A tryptophan sits on one of the strands of the DUF3168 domain-containing protein from Sanguibacter, offering its broad indole ring to a binder. Around it lie nonpolar strand residues and loops bearing acidic side chains. Our starting point is a helical minibinder of 68 residues. All structures here are computed, as is every verdict on whether a change helps binding, hurts it or leaves it alone.

Target: MLAHIESIKAALVPLGWQVHYVNVPEPPTFPYVLLWSGTGDPGSEPPLCGPMDDLEAVVGVTVVAGSPEGVLMVQSAVRAVLSPGDARTRLTVAGRAASLKRTGGQTVQVDRDVKIPGTNTSPAFSVDLYDLHSTPAT

Starting binder: SERIRRRARRLLERVRRTPKGVPTHRREFEEVARMMEREGDLDREALMNLATAYTLLQLRRYLKPASN

Predicted complex (target, then binder):
């Protein structure tokens, strides 16, 4: 799983926004992309859904921004990299035949219970779900 | 896996009702996530609710409360 998360981060680097896995630095710099595995284990290993070498998992991709418009813009760019048109798209992982497909999402939400420091605005976010498939490349 | 789905929903509800958060919310999040891993359950609603709860818990840890 970790190599797959690193590859997702690498794919998103050209966009220029910060990408985090699970933990976000204090203070966070907006906007950012947060990756979270559906298995959530501190060891970062998802359950195997078949032979030990095959991986089937769900990756959560949360976009956080200072406005709903910022979320929509960043999320659109992330989708275009990871799963353009919601199509199953190759993810380059050394020694693996890996792919992502966006399979779910939510509307933009605003967390009105907090404020961004130095502003009167609340952060906005949205979660997308991606289906990760990965098998050994012989 | 209605049990995992219900726990994820209830966790999100508690996180929303408690803007300041409490230490047990993170532990409960991790417990539900481990249940999903052990059962191999990739329930979309549960995942969405866990991801939402996690995001709220992070934002509340790093940002100032909006309540006056």
């Amino acid at each position: 799983m970790l190599a797959h998360i690193e590859s997702i981060k690498a794919a998103l680097v050209p966009l220029g926004w910060q990408v985090h896995y699970v933990n976000v630095p204090e203070p966070p710099t907006f906007p950012y992309v947060l990756l979270w595995s559906g298995t959530g284990d501190p060891g970062s290993e998802p359950p195997l859904c078949g032979p030990m070498d095959d991986l089937e998992a769900v990756v959560g991709v949360t976009v956080v921004a200072g406005s709903p418009e910022g979320v929509l813009m960043v999320q659109s760019a992330v989708r275009a990299v990871l799963s353009p048109g919601d199509a199953r798209t190759r993810l380059t992982v050394a020694g693996r035949a890996a792919s992502l497909k966006r399979t779910g999402g939510q509307t933009v939400q605003v967390d009105r219970d907090v404020k961004i420091p130095g502003t009167n605005t609340s952060p906005a976010f949205s979660v997308d779900l991606y289906d990760l498939h990965s098998t050994p490349a012989t | 896996s209605e049990r995992i789905r219900r726990r994820a929903r209830r966790l999100l509800e508690r996180v929303r009702r408690t803007p300041k958060g409490v230490p047990t919310h993170r532990r409960e999040f991790e417990e539900v996530a481990r249940m999903m891993e052990r059962e191999g359950d990739l329930d979309r609603e549960a995942l969405m609710n866990l991801a939402t709860a996690y995001t709220l818990l992070q934002l509340r840890r790093y940002l100032k409360p909006a309540s006056n």

The binder lays its third helix across the target's strands, including that tryptophan, W36, and its tail follows the target loop around D113 and K115. Mutations are always in the binder, and each mutant is compared with the parent sequence, the best design up to that point.

We begin with L56R and R60I in helix 3. L56 lies against target D111 and F125, while R60 forms salt bridges with D111 and D113. The modelled interaction gets weaker. R56 takes over the salt bridges and I60 touches only target V114, so moving the charge apparently fails to make up for the original arrangement.

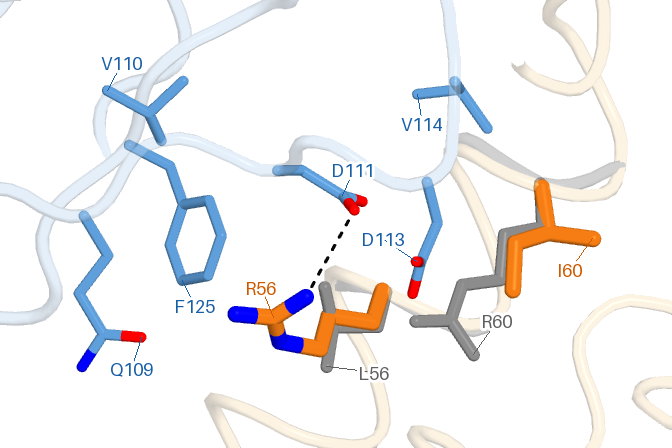
L56R and R60I near target D111, D113 and F125, with old side chains gray, new ones orange and target residues blue. Throughout, dashed lines are the polar contacts of just the one model drawn; the description keeps to bonds found in a majority of the models.

Next come L42R, at a loop position with no steady contact, and Y54L, in helix 3, where the tyrosine touches target V22 and L34 and hydrogen-bonds to the V22 backbone. The calculation favors the pair, and it becomes the parent sequence. R42 lies along target E56, A57 and V58, forming a salt bridge with E56, while L54 sits against L34 and W36. Either the charge pair or the nonpolar fit could be responsible.

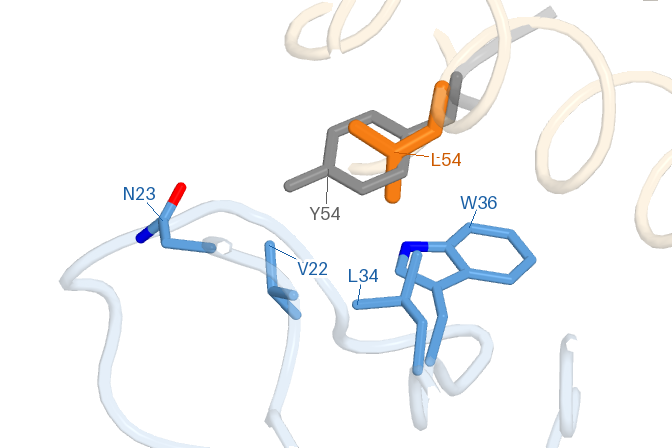
Y54L beside target V22, L34 and W36.

R34Y replaces a helix 2 arginine that rests against target D41. The modelled interaction is essentially unchanged, and the arginine stays. The tyrosine finds no steady partner, which suggests that the D41 contact is worth little.

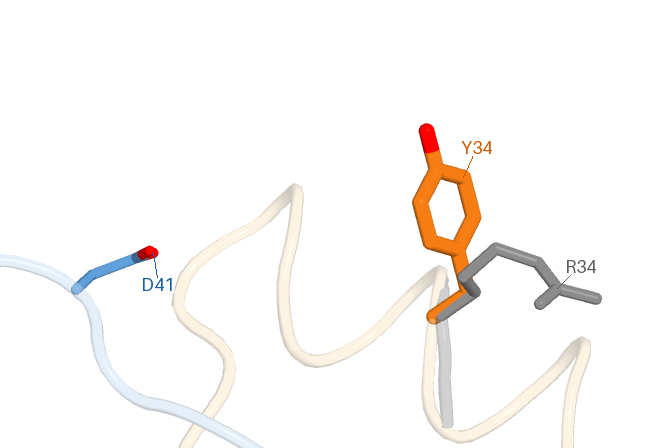
R34Y with target D41.

Y62H alters the end of helix 3, where the tyrosine touches target V24, E26 and P28 and hydrogen-bonds to the V24 backbone. The modelled interaction gets stronger, so the histidine is kept. It preserves those contacts and adds a hydrogen bond to E26, although binder R61 loses its salt bridge to that residue. A smaller polar ring probably suits this loop better.

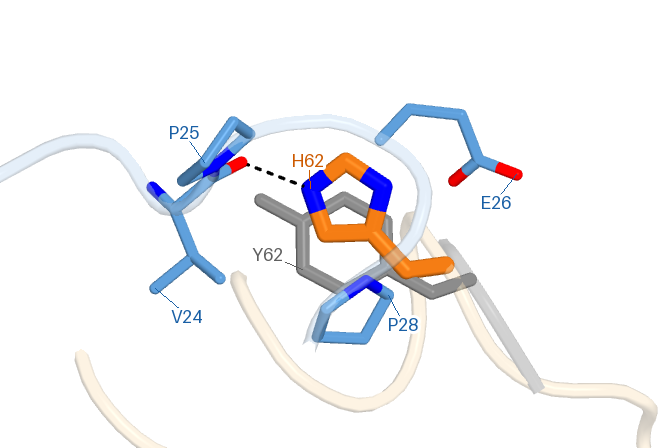
Y62H against target V24, E26 and P28.

L47M, M48F and A51T arrive together in helix 3. L47 touches target W36 and V58, M48 covers G105, Q106, V127 and L129, and A51 meets W36. This mutant is favored by the calculation and becomes the parent sequence. M47 extends to target L129, F48 spreads onto G104, and T51 hydrogen-bonds to W36 while touching G60 and V127. Glycines leave room on a strand's surface, and the trio plausibly fills it better, though the credit cannot be divided.

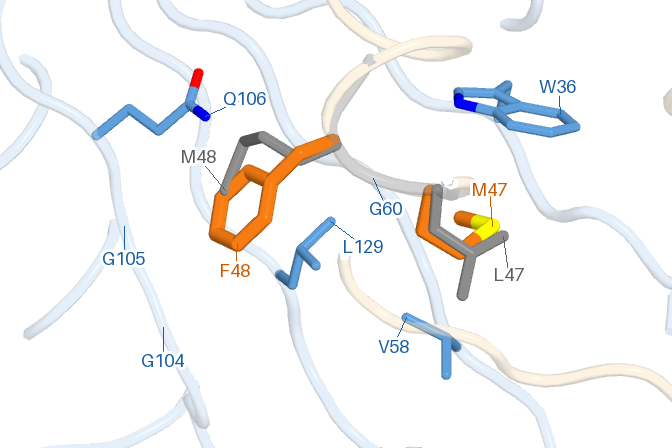
M48F and L47M among target W36, V58, G104 and L129.

In the same helix we try R44E, F48L and L50M. R44 hydrogen-bonds to the backbone of target T103, F48 covers the stretch from G104 to Q106, and L50 touches W36. The calculation sees little difference, and none is adopted. E44 still bonds to T103 and M50 still meets W36, while L48 leaves the glycines but holds Q106, V127 and L129. The phenyl ring thus seems dispensable, at least in this company.

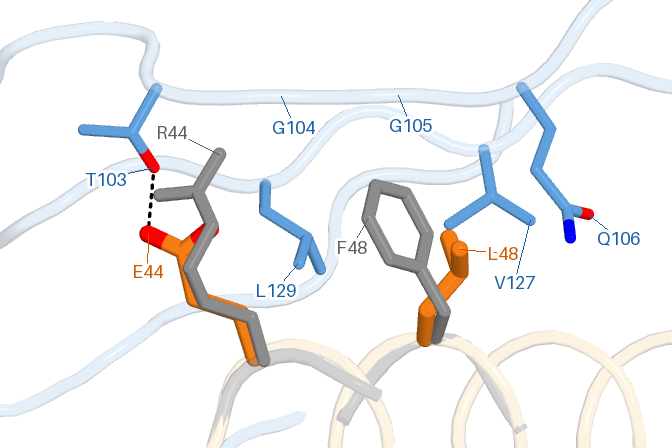
F48L and R44E near target T103, Q106, V127 and L129.

P19I, R60E and P65I change a loop proline resting on target D113, the arginine paired with D111 and D113, and a tail proline that grazes D113 and V114. The result is a weaker modelled interaction. Both isoleucines make only glancing contact, while E60 puts a negative charge beside the aspartates, making repulsion the likeliest cause.

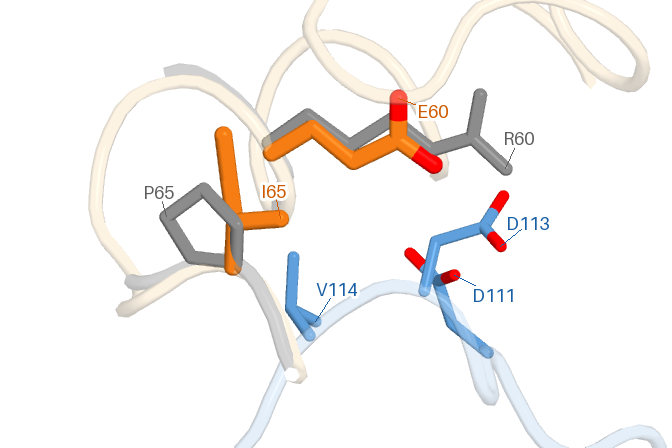
R60E and P65I by target D111, D113 and V114.

F48H, T51F and Q58L all fall in helix 3. F48 lies over the target's G104 and G105, T51 bonds to W36, and Q58 bonds to the V24 backbone. The calculation strongly disfavors this mutant. H48 leaves the glycines and bonds to the V127 backbone, while F51 and L58 give up their predecessors' hydrogen bonds. Binder F29 and M47 also lose touch with W36, hinting that the ring at 51 crowds its neighbors.

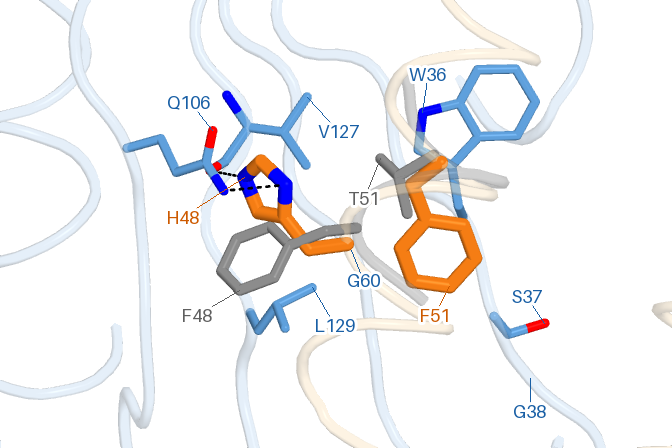
T51F and F48H with target W36, G60, V127 and L129.

L59M changes a helix 3 leucine lying on target F30 and P123, and P65L changes the lightly engaged tail proline. The modelled interaction holds steady, and the parent sequence is retained. M59 trades F30 for target V64, D111 and F125, while binder L63 loses F30 and P117; L65 remains peripheral. Gains and losses may simply cancel.

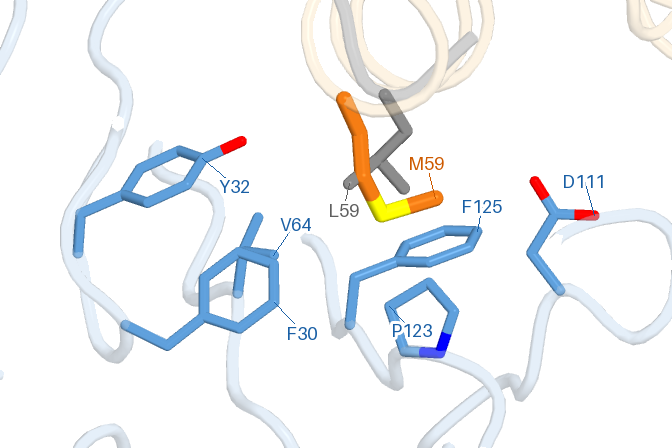
L59M among target F30, V64, P123 and F125.

The next mutant carries L54M, R60W and A66R. L54 touches target V22, L34 and W36, R60 pairs with the aspartates, and A66 in the tail makes a backbone hydrogen bond with D113. Here the modelled interaction gets much weaker. R66 adds hydrogen bonds to target N120 and S122, but M54 retains only W36, and W60, despite bonding to D111, cannot form salt bridges. The new tail contacts seem poor compensation.

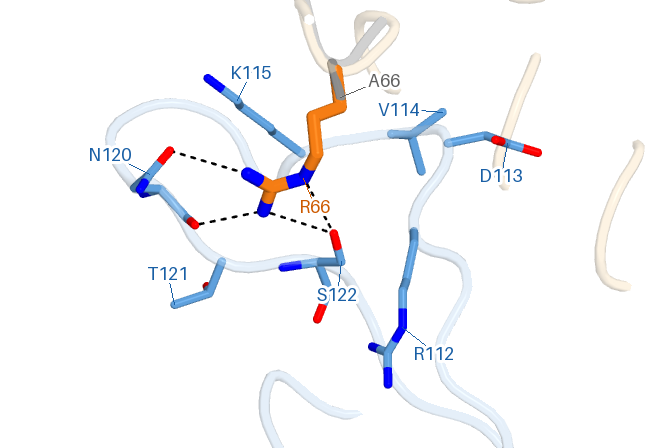
A66R with target D113, N120 and S122.

T51W and T55F replace helix 3 threonines that hydrogen-bond to target W36 and T62, respectively. They are heavily disfavored by the calculation. The rings touch more of the target, W51 reaching S37, V59 and L129 and F55 reaching W36 and V64, but both hydrogen bonds disappear. Such bulk probably keeps the helix from seating properly against the strands.

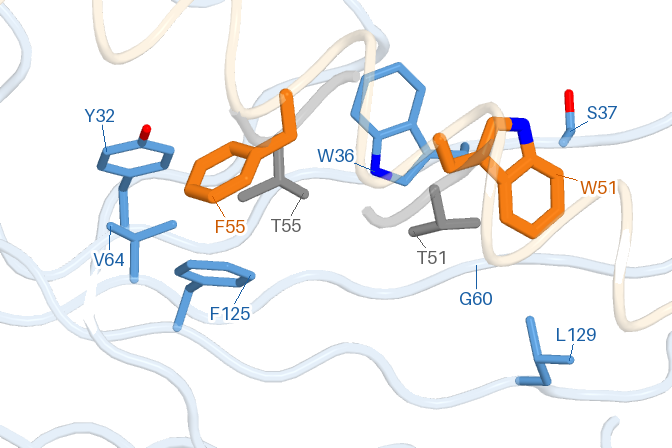
T51W and T55F near target W36, G60, V64 and F125.

E37A removes a helix 2 carboxylate that sits close to the like charge of target D41. The calculation is indifferent, and the glutamate remains. A37 touches target T39 and makes a backbone hydrogen bond with G38, so any repulsion relieved was presumably mild.

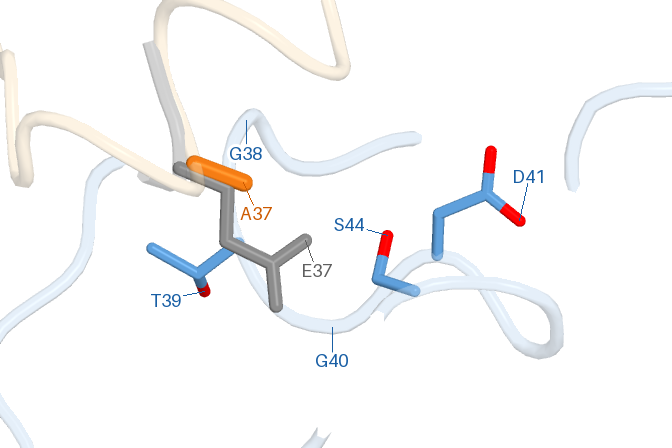
E37A beside target G38, T39 and D41.

M35E in helix 2 comes with L57I and R61M in helix 3. Neither M35 nor L57 has a steady target contact, and R61 only brushes target N23. The modelled interaction strengthens, and all three pass into the parent sequence. E35 and I57 still make no steady contact, and M61 merely grazes target E26, so their own contacts do not explain the gain. The effect may be indirect, since binder A33, R34 and E37 now settle against target G38 and T39.

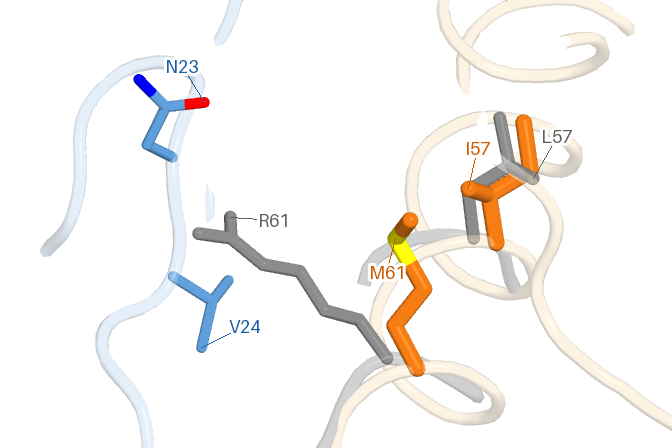
R61M and L57I near target N23 and V24.

Now we make F29M and E37M in helix 2, with Q58S in helix 3. F29 touches target W36, E37 lies on G38, T39 and P47, and Q58 bonds to the backbone of V22 and V24. A far weaker modelled interaction follows. M29 hardly reaches W36, M37 keeps only T39, and S58 looks too short to bond to the loop. Binder T51 also loses its bond to W36, so the damage may be spread across several sites.

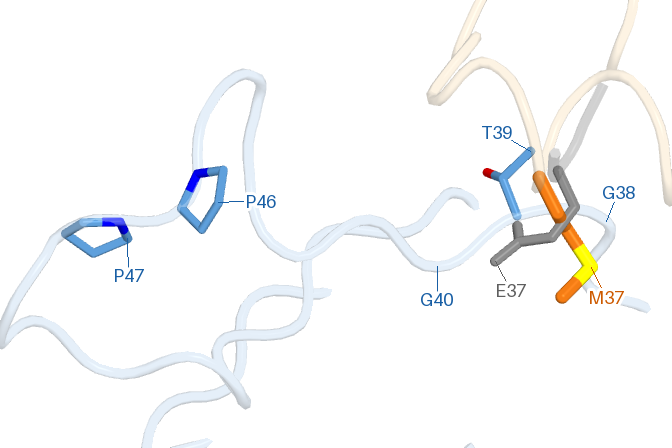
E37M with target G38, T39 and P47.

E37D, T52S and L59M are chemically conservative: they alter that same glutamate, a helix 3 threonine against target F125, and the leucine on F30 and P123. The calculation disfavors the combination. D37 retains only target T39, S52 exchanges F125 for a hydrogen bond to Q106, and M59 shifts as before. Since M59 was tolerated earlier, suspicion leans toward the shortened side chains.

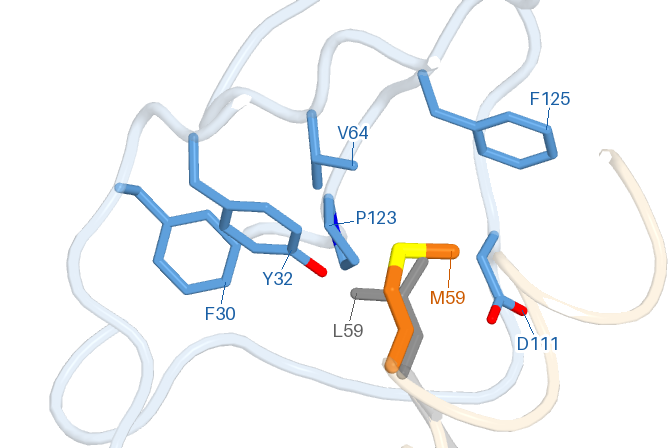
L59M near target F30, V64, D111 and F125.

L56Y and R60I revisit the leucine on target D111 and F125 and the arginine bridging D111 and D113. The modelled interaction weakens. Y56 finds no new partner, and I60 scarcely reaches target V114. The lost salt bridges are the probable cause, as every mutant lacking R60 has fared worse, though none changes it alone.

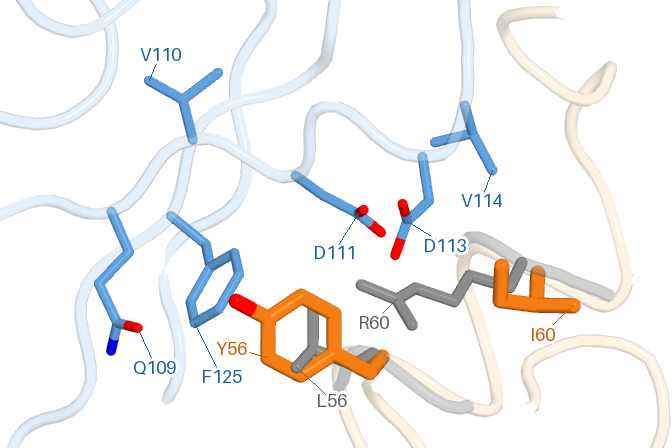
L56Y and R60I beside target D111, D113 and F125.

L54Y restores the starting tyrosine where leucine lies against target L34 and W36. On its own, it makes the modelled interaction much weaker. Y54 regains the hydrogen bond to the target's V22 backbone but loses W36, as does binder A33. This isolates position 54 and suggests that a compact side chain fitted between L34 and W36 is worth more than that bond.

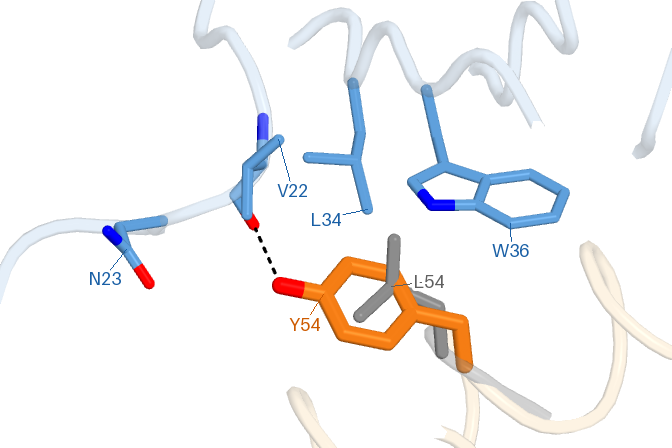
L54Y among target V22, L34 and W36.

In the tail we try L63T, P65A and A66T. L63 nestles among target P28, F30, V114, K115, P117 and P123, P65 skims D113 and V114, and A66 bonds to the D113 backbone. The set is disfavored by the calculation. T63 keeps only V114, and the other two have no steady contact. Threonine is probably too small and polar to anchor the tail in this largely nonpolar niche.

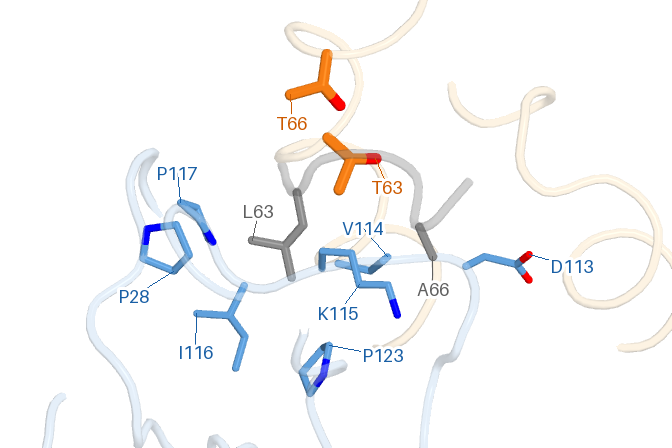
L63T and A66T near target P28, D113, V114 and P117.

L56F, L59A and H62Y change the later turns of helix 3, where L56 touches target D111 and F125, L59 touches F30 and P123, and H62 bonds to the V24 backbone. The modelled interaction weakens sharply. F56 gains nothing, A59 withdraws from both partners, and Y62 loses V24. An emptied space at 59 and a return to the less favored tyrosine could both contribute.

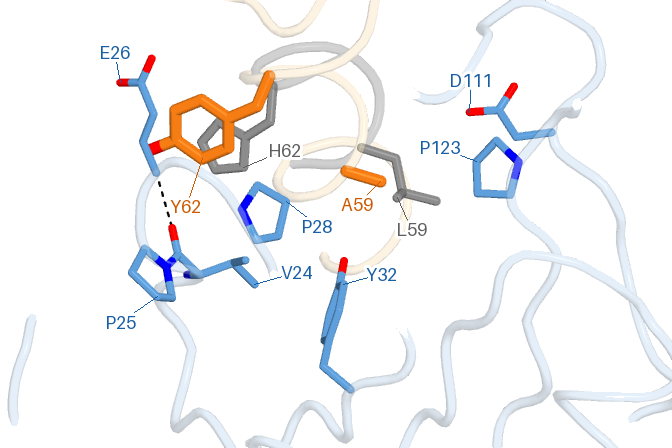
H62Y and L59A with target V24, E26, P28 and P123.

The best design overall carries M35E, L42R, L47M, M48F, A51T, Y54L, L57I, R61M and Y62H. Its interface is predicted with confidence, and the calculation favors it greatly over the start.

Final binder: SERIRRRARRLLERVRRTPKGVPTHRREFEEVAREMEREGDRDREAMFNLTTALTLIQLRMHLKPASN

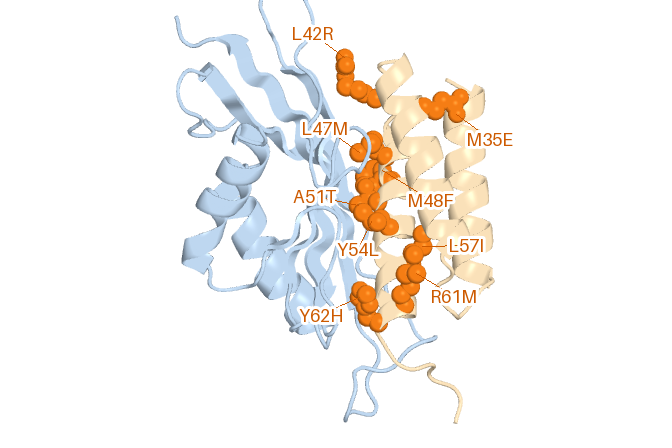
The final complex, with the target pale blue, the binder pale orange and side chains that differ from the start as orange spheres.

For this target, the predictions favor a helix fitted closely to the strands around W36. Binder position 54 wants leucine, positions 47 and 48 suit sizeable nonpolar side chains, and positions 51 and 55 suit threonines that hydrogen-bond to target W36 and T62. Toward the loops, the favored design uses glutamine at 58 and histidine at 62 to bond to the target backbone, with nonpolar bulk at 59 and 63 near target F30 and P123. Arginines at 42 and 60 meet the target's E56 and its D111 and D113 pair.

The predictions argue against tyrosine at 54 and, on the less direct evidence of combined mutations, against aromatic rings at 51 and 55, an acidic or uncharged residue at 60, and small side chains at 58, 59 and 63. Extra contacts do not seem to help when they cost the fit around W36 or the salt bridges to the acidic loop.